Q: The target is a DUF982 domain-containing protein from the Rhizobium/Agrobacterium group.

Target sequence: MKRDTLRLFPAVTLVMEGAGEYRRIDSVQSATKTLLEHWPIEDGEEYLSAIKVCLDAMMGTVHPSAAREALIKAAAEAGVSVMQ

Starting nanobody: QVQLVESGGGLVQPGGSLRLSCAASGFTSENFEVHLLGWFRQAPGQGLEAVAAIYLKIGFLYYADSVKGRFTISRDNSKNTLYLQMNSLRAEDTAVYYCAAMAFSKTDSPDMPAFWGQGTLVTVSS

Here is the predicted structure of the unmutated complex.
Amino acid sequence: MKRDTLRLFPAVTLVMEGAGEYRRIDSVQSATKTLLEHWPIEDGEEYLSAIKVCLDAMMGTVHPSAAREALIKAAAEAGVSVMQ
Amino acid sequence: QVQLVESGGGLVQPGGSLRLSCAASGFTSENFEVHLLGWFRQAPGQGLEAVAAIYLKIGFLYYADSVKGRFTISRDNSKNTLYLQMNSLRAEDTAVYYCAAMAFSKTDSPDMPAFWGQGTLVTVSS
């Protein structure tokens, strides 16, 4: 069984590595990918919490907005600038 | 093509143990990389609950609070098999248990497919 439905939330723009590169994130799946593949730290408390919330949101047990808020907290922890 | 097949379910008394297995095959696509392997469950009349997962890229293990200290997720790369060791089982653990994999595209594509097994029933009853 294959499922690839995106779970959307109001976009968040992060300033990512690559000298002023930014990334617009508007889904639980893209938030998860960013946290797992592009994050500057791997052991922060908010980082690990955000990964958990994103799993829950992908499964539908929490609202996608919870993943958005968790991502913002993880960004603050990691020193990643957030533009809304 | 990806296939996940669960086994090891059955009837067990409270306090007992079971070991679930998930045989994985078909993860040879060059355009996708598996980042998460996990166990999920659905009790009768309830929604789907994440039980335990491995985030392969960062090596992080997740457990639901309800199973911490009782369940252990593990993987045998040589056999392409995911396990869930379930100890000290309780009636509230009764559910259909599903193995799942989430893959992300190796390219810039937004494709992030999830693959699910058929499920294996675990019944904890006197």

A: All structures and binding outcomes here are computed, not measured.

Q: Numbering sequentially along each chain, round one is Y62W in the binder's CDR2, where tyrosine rests against target K52 and L55. If built, would it beat the start?

A: Probably not; it is predicted to fall short. No reliable pose emerges, perhaps because tryptophan is too bulky. The start remains the baseline.

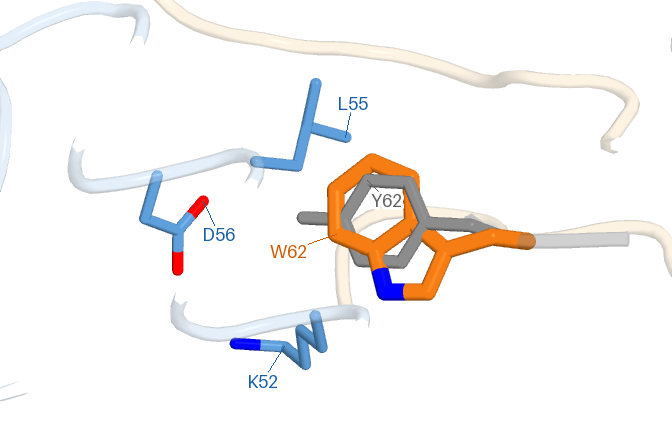
Y62W is overlaid on the earlier pose, with the old side chain gray, the new one orange, and target K52, L55 and D56 blue. Throughout, dashed lines are the polar contacts of just the one model drawn; the description keeps to bonds found in a majority of the models.

Q: CDR2's F60 touches target L48. Would I regret ordering F60I?

A: Not really; predicted binding is about unchanged. Isoleucine still reaches that leucine, which may suffice here.

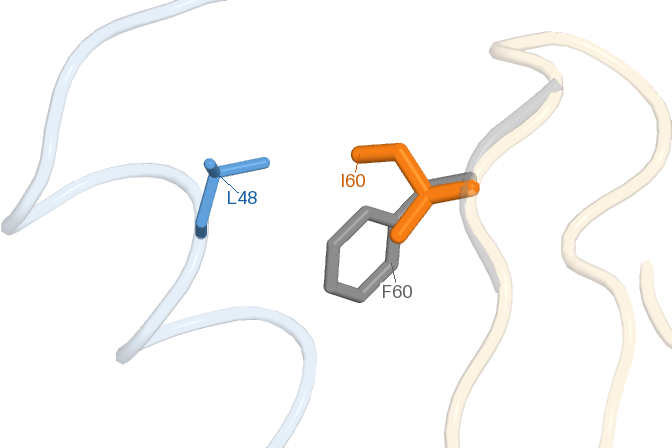
F60I is shown beside target L48.

Q: F60M/Y62I/F115Y alters both those positions, plus a CDR3 residue grazing target M1. Would it be a step backward?

A: More like standing still, the predictions say. M60 adds target I51, I62 keeps only K52, and Y115 brushes M1 and K2. Binder H35 loses target E37, so gains and losses may cancel.

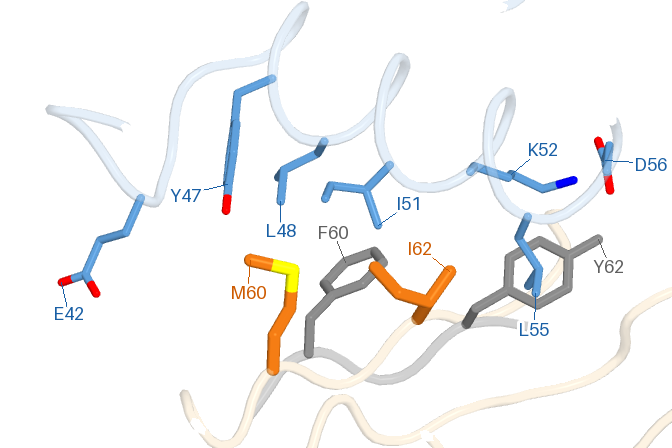
Y62I and F60M appear with target L48, I51, K52 and L55.

Q: The binder's L36, in CDR1, only skims target L55. Does L36I undermine what the baseline does well?

A: No, it builds on it with a large predicted gain, becoming the new baseline. I36 meets the target's own L36, which binder I58 releases. Branching nearer the backbone may fit this hydrophobic patch better.

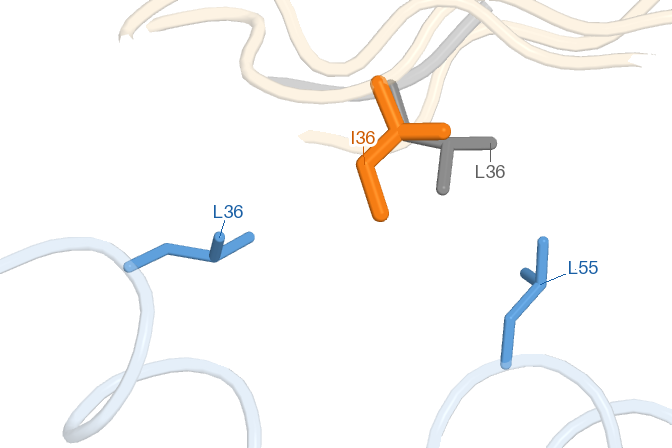
Binder L36I is shown with target L36 and L55.

Q: CDR3's S109 makes a backbone hydrogen bond with target K33. Would S109Y beat the baseline?

A: Probably not; they're predicted to be even. Tyrosine finds no lasting contact, suggesting that bond is dispensable.

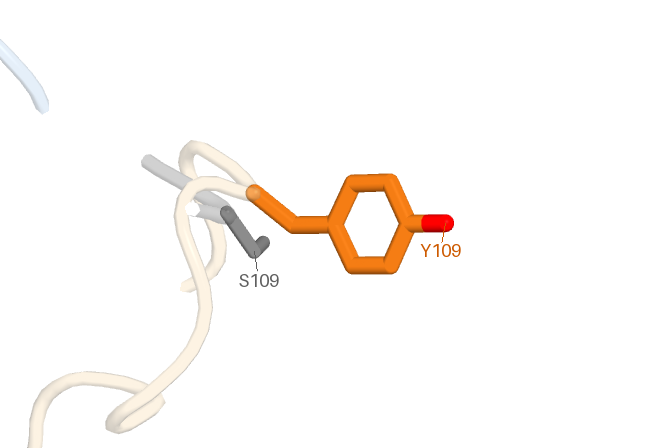
S109Y has no target residue close enough to draw.

Q: Would I regret ordering S109M, replacing that same serine?

A: Not really; expected binding holds level. Methionine also lacks a stable contact. Binder F104 and D111 pick up target Q29 while M112 loses Q29 and M58, possibly an even trade.

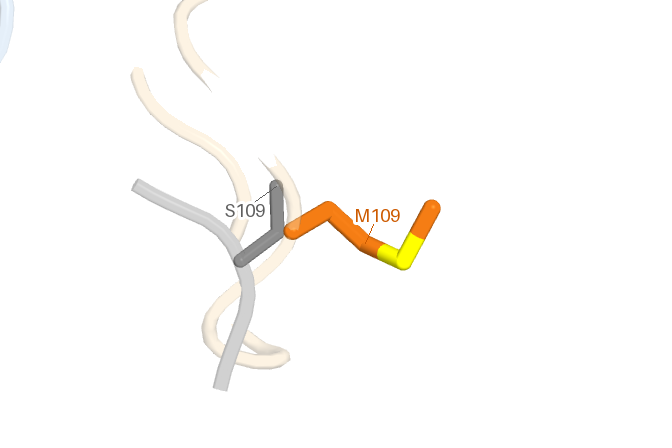
S109M appears with no target residue nearby.

Q: CDR3's M102 lies against target L55 and M59. Would M102F be a step backward?

A: No, it stands still in the predictions. The ring keeps no steady contact, so the methionine may contribute little.

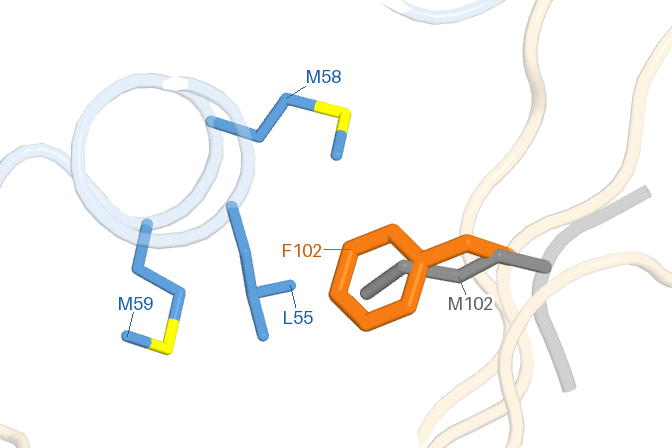
M102F is shown with target L55, M58 and M59.

Q: CDR2's Y55 touches target L36 and I51 and hydrogen-bonds to the latter's backbone. Does Y55I undermine the baseline?

A: Yes, predicted binding drops sharply. Isoleucine keeps both neighbors but loses the bond, and binder F40 and M102 leave target L55. The broad ring probably helps seat the surrounding interface.

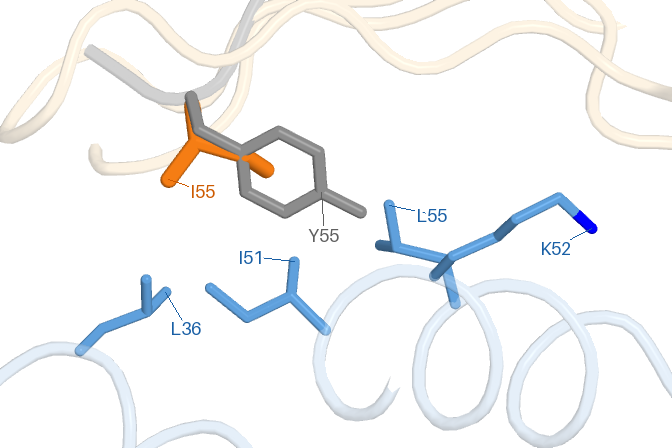
Y55I appears among target L36, I51, K52 and L55.

Q: Binder H35 and I36 touch target L36, H35 hydrogen-bonds to target E37, and S105 has a backbone bond with target K33. Would H35S/I36L/S105A beat the baseline?

A: Probably not; it is predicted to fall far short. A105 keeps its bond, but S35 loses E37 and binder L36 merely grazes target L55. Undoing the earlier gain likely hurts, and losing histidine may add to it.

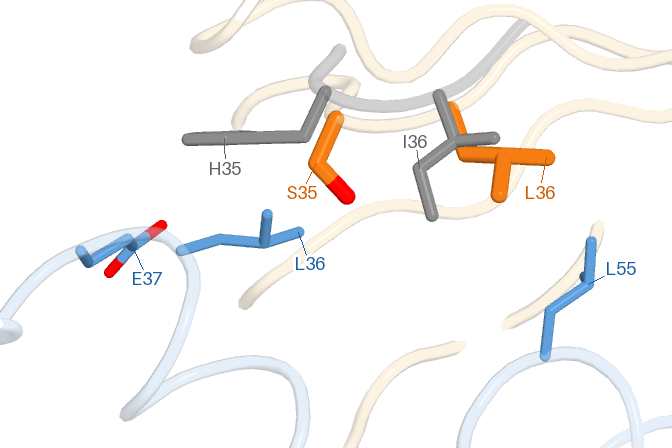
H35S and I36L are shown with target L36, E37 and L55.

Q: In CDR2, Y55 holds target L36 and I51, F60 now spans L48, I51 and K52, and Y62 meets K52, L55 and D56. Would I regret ordering Y55E/F60V/Y62V?

A: Probably; computed binding gets worse. All three new side chains touch target L55, but the hydrogen bonds to I51 and D56 disappear. Removing three rings and putting a charge beside leucines could both contribute.

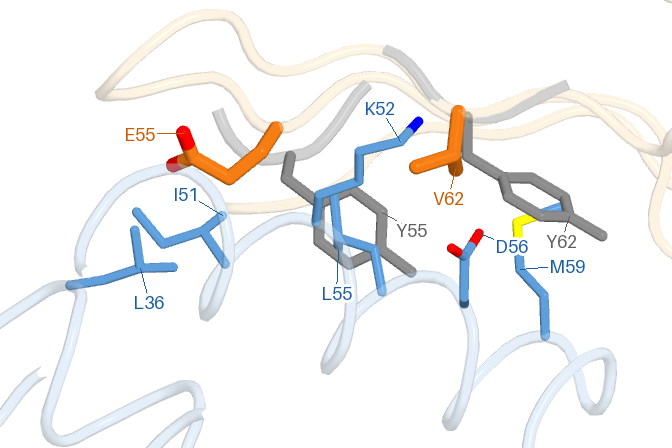
Y62V and Y55E appear with target L36, I51, L55 and D56, the old binder overlaid on the new pose.

Q: Would F60L alone, replacing the ring across target L48, I51 and K52, be a step backward?

A: Yes, modelled binding worsens. Leucine keeps the first two but misses K52. Isoleucine's tolerance on the starting design may reflect the ring touching less there.

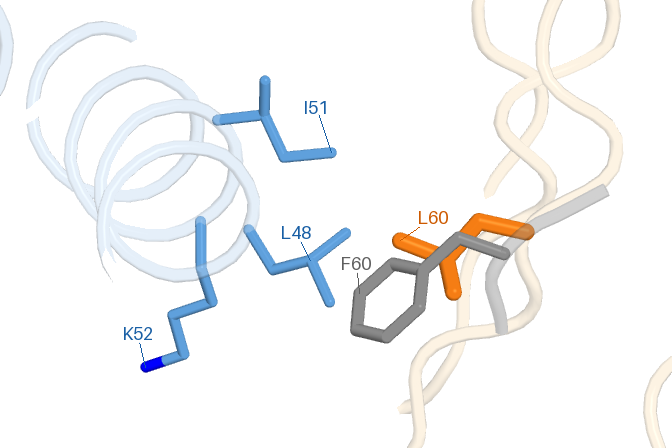
F60L is shown with target L48, I51 and K52.

Q: Y55K/F60N/M102I replaces two rings around target I51 and the methionine against target L55 and M59. Does it undermine the baseline?

A: Yes, severely, by prediction. No trustworthy pose remains to explain why, though polar side chains plausibly suit this greasy surface poorly.

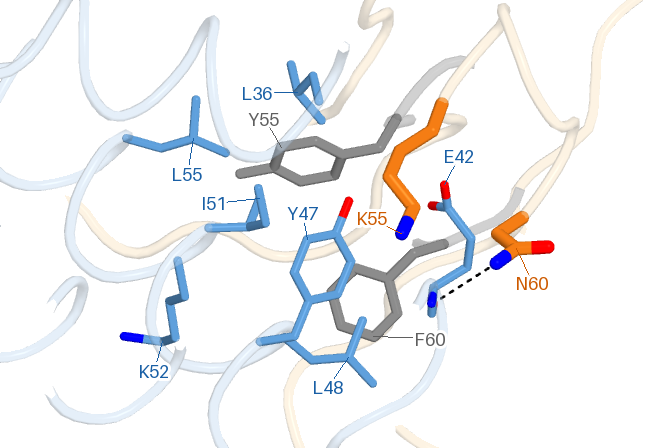
Y55K and F60N appear with target L36, L48, I51 and L55.

Q: Binder I36 leans on target L36. If built, would I36A beat the baseline?

A: Probably not; expected binding is far weaker. The pose is uncertain, but alanine may leave a cavity.

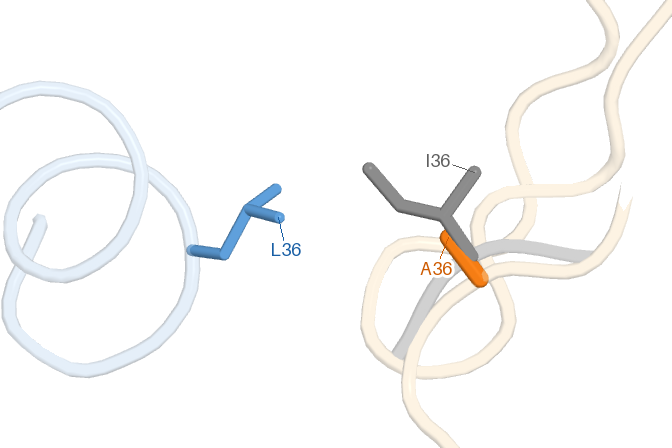
I36A is overlaid on the earlier pose beside target L36.

Q: CDR3's P113 has no consistent target contact. Would I regret ordering P113Y?

A: No, it improves predicted binding and joins the baseline. Tyrosine lies along target M1, K2 and R3, probably giving that loop a broad surface to rest on. Binder F32 also gains target M1.

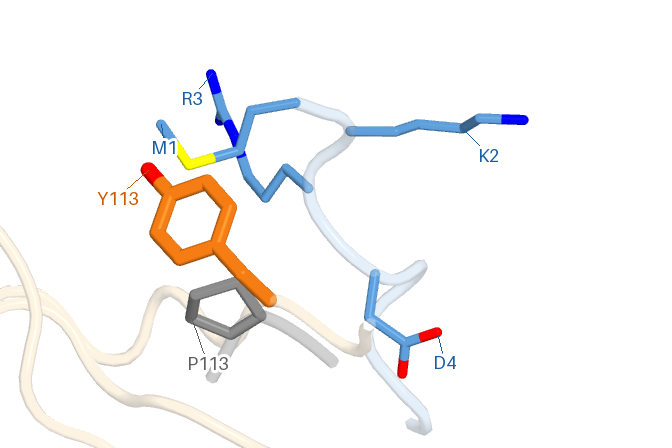
P113Y is shown with target M1, K2, R3 and D4.

Q: On this baseline, would I36A, again trimming the contact with target L36, be a step backward?

A: Yes, computed binding worsens greatly. Alanine holds no contact, and binder Y55 loses target L36 too, suggesting isoleucine supports its neighbors.

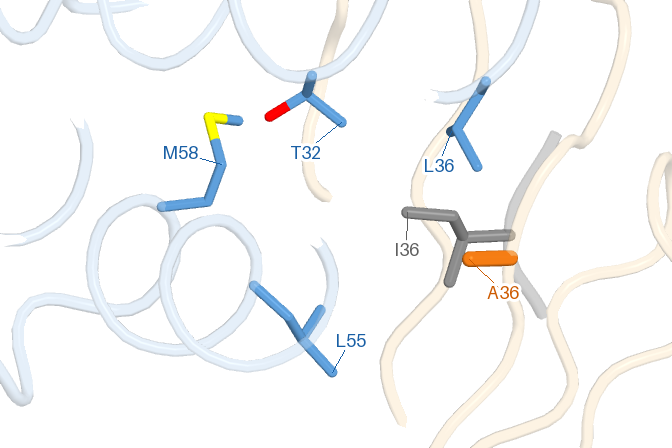
I36A appears with target T32, L36, L55 and M58.

Q: Binder F32 touches target M1, Y55 bonds to target I51, and A114 skims target K2. Does F32Y/Y55F/A114S undermine the baseline?

A: No, it is predicted to build on it, and all three carry forward. Y32 keeps M1, F55 loses the bond but touches target L36, I51 and L55, and S114 hydrogen-bonds to target D4 through backbone and side chain. Those bonds may help, though no replacement is tested alone.

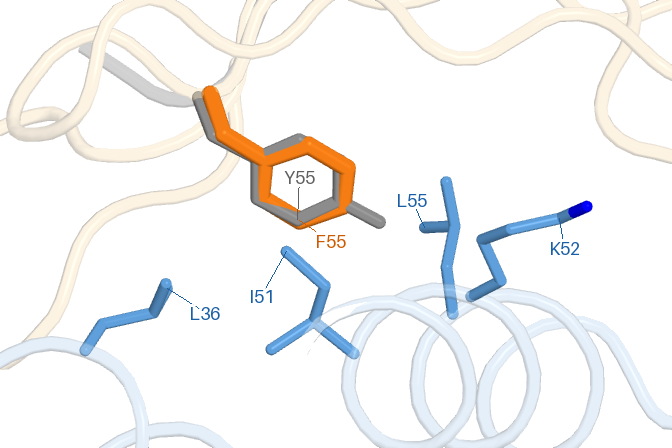
Y55F is shown among target L36, I51, K52 and L55.

Q: Beside binder F55's patch, I58 meets target E42 and Y47, while CDR3's P110 touches target S30. Would F55L/I58L/P110Q beat the baseline?

A: Probably not; it falls far short in the predictions. Binder L55 keeps the ring's partners, but L58 moves to target I51 and Q110 loses contact. Losing the ring may matter, as with Y55I, but the effects can't be separated.

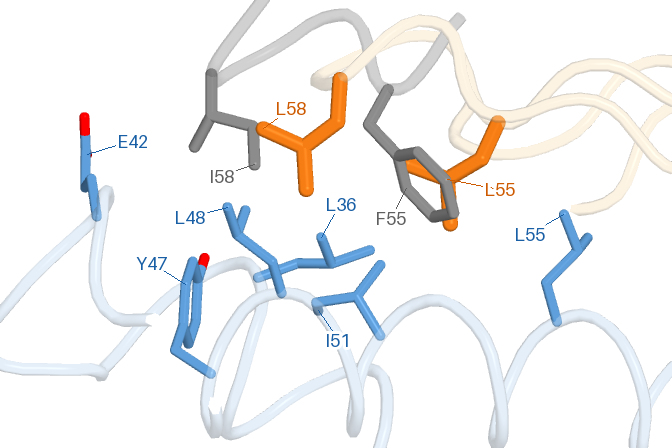
F55L and I58L appear with target L36, E42, Y47, I51 and L55.

Q: Binder F104 covers target Q29, T32 and K33, D111 forms a salt bridge with target R3, and I58 sits as before. Would I regret ordering I58W/F104N/D111Y?

A: Probably; predicted binding gets much worse. The pose shifts, with W58 against target T32, K33, L36 and E37, N104 just brushing Q29, and Y111 on L6. The new contacts apparently cannot replace the lost ring and salt bridge.

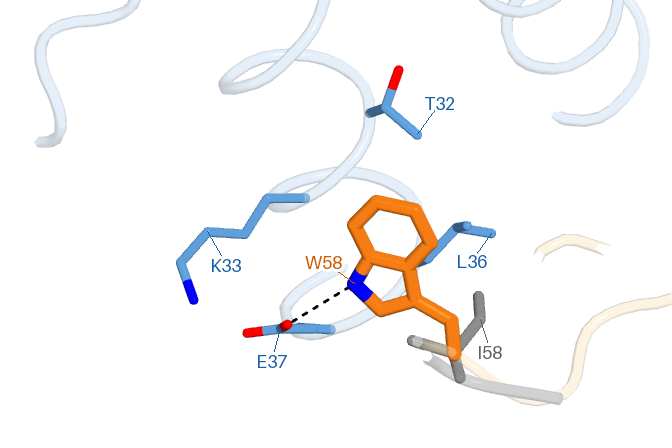
I58W appears with target T32, K33, L36 and E37, the old binder overlaid on the new pose.

Q: Which design comes out best?

A: The one carrying F32Y/L36I/Y55F/P113Y/A114S, with a confidently modelled interface and far better predicted binding than the start.

Its sequence: QVQLVESGGGLVQPGGSLRLSCAASGFTSENYEVHILGWFRQAPGQGLEAVAAIFLKIGFLYYADSVKGRFTISRDNSKNTLYLQMNSLRAEDTAVYYCAAMAFSKTDSPDMYSFWGQGTLVTVSS

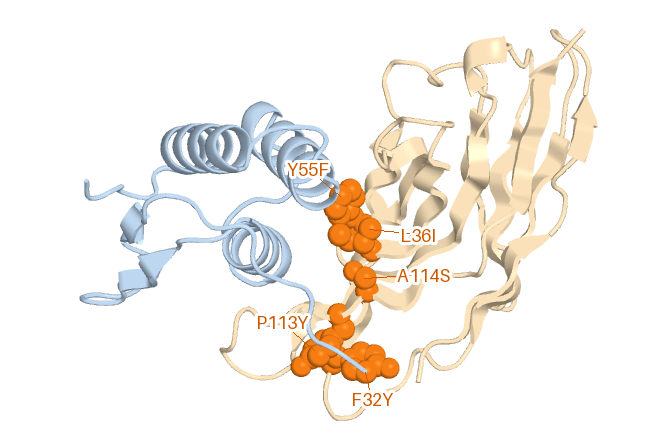
The final complex has the target pale blue, the binder pale orange, and side chains that differ from the start as orange spheres.

Q: What does this target want from a binder?

A: The predictions favor hydrophobic cover for its helical residues L36, L48, I51 and L55, with an aromatic ring at binder position 55, phenylalanine at 60 and tyrosine at 62. They strongly favor isoleucine at binder position 36, although its direct contact disappears in the best design, so its role may be partly structural.

Along the target's N-terminal loop, they favor tyrosine at binder position 113. The best design also pairs binder H35, D111 and S114 with target E37, R3 and D4, and keeps F104 against target K33, though none of these is tested alone. Binder positions 102 and 109 tolerate the single replacements tried, without gain.

The predictions argue against alanine or leucine at binder position 36, aliphatic or charged residues at 55, leucine at 60 and tryptophan at 62.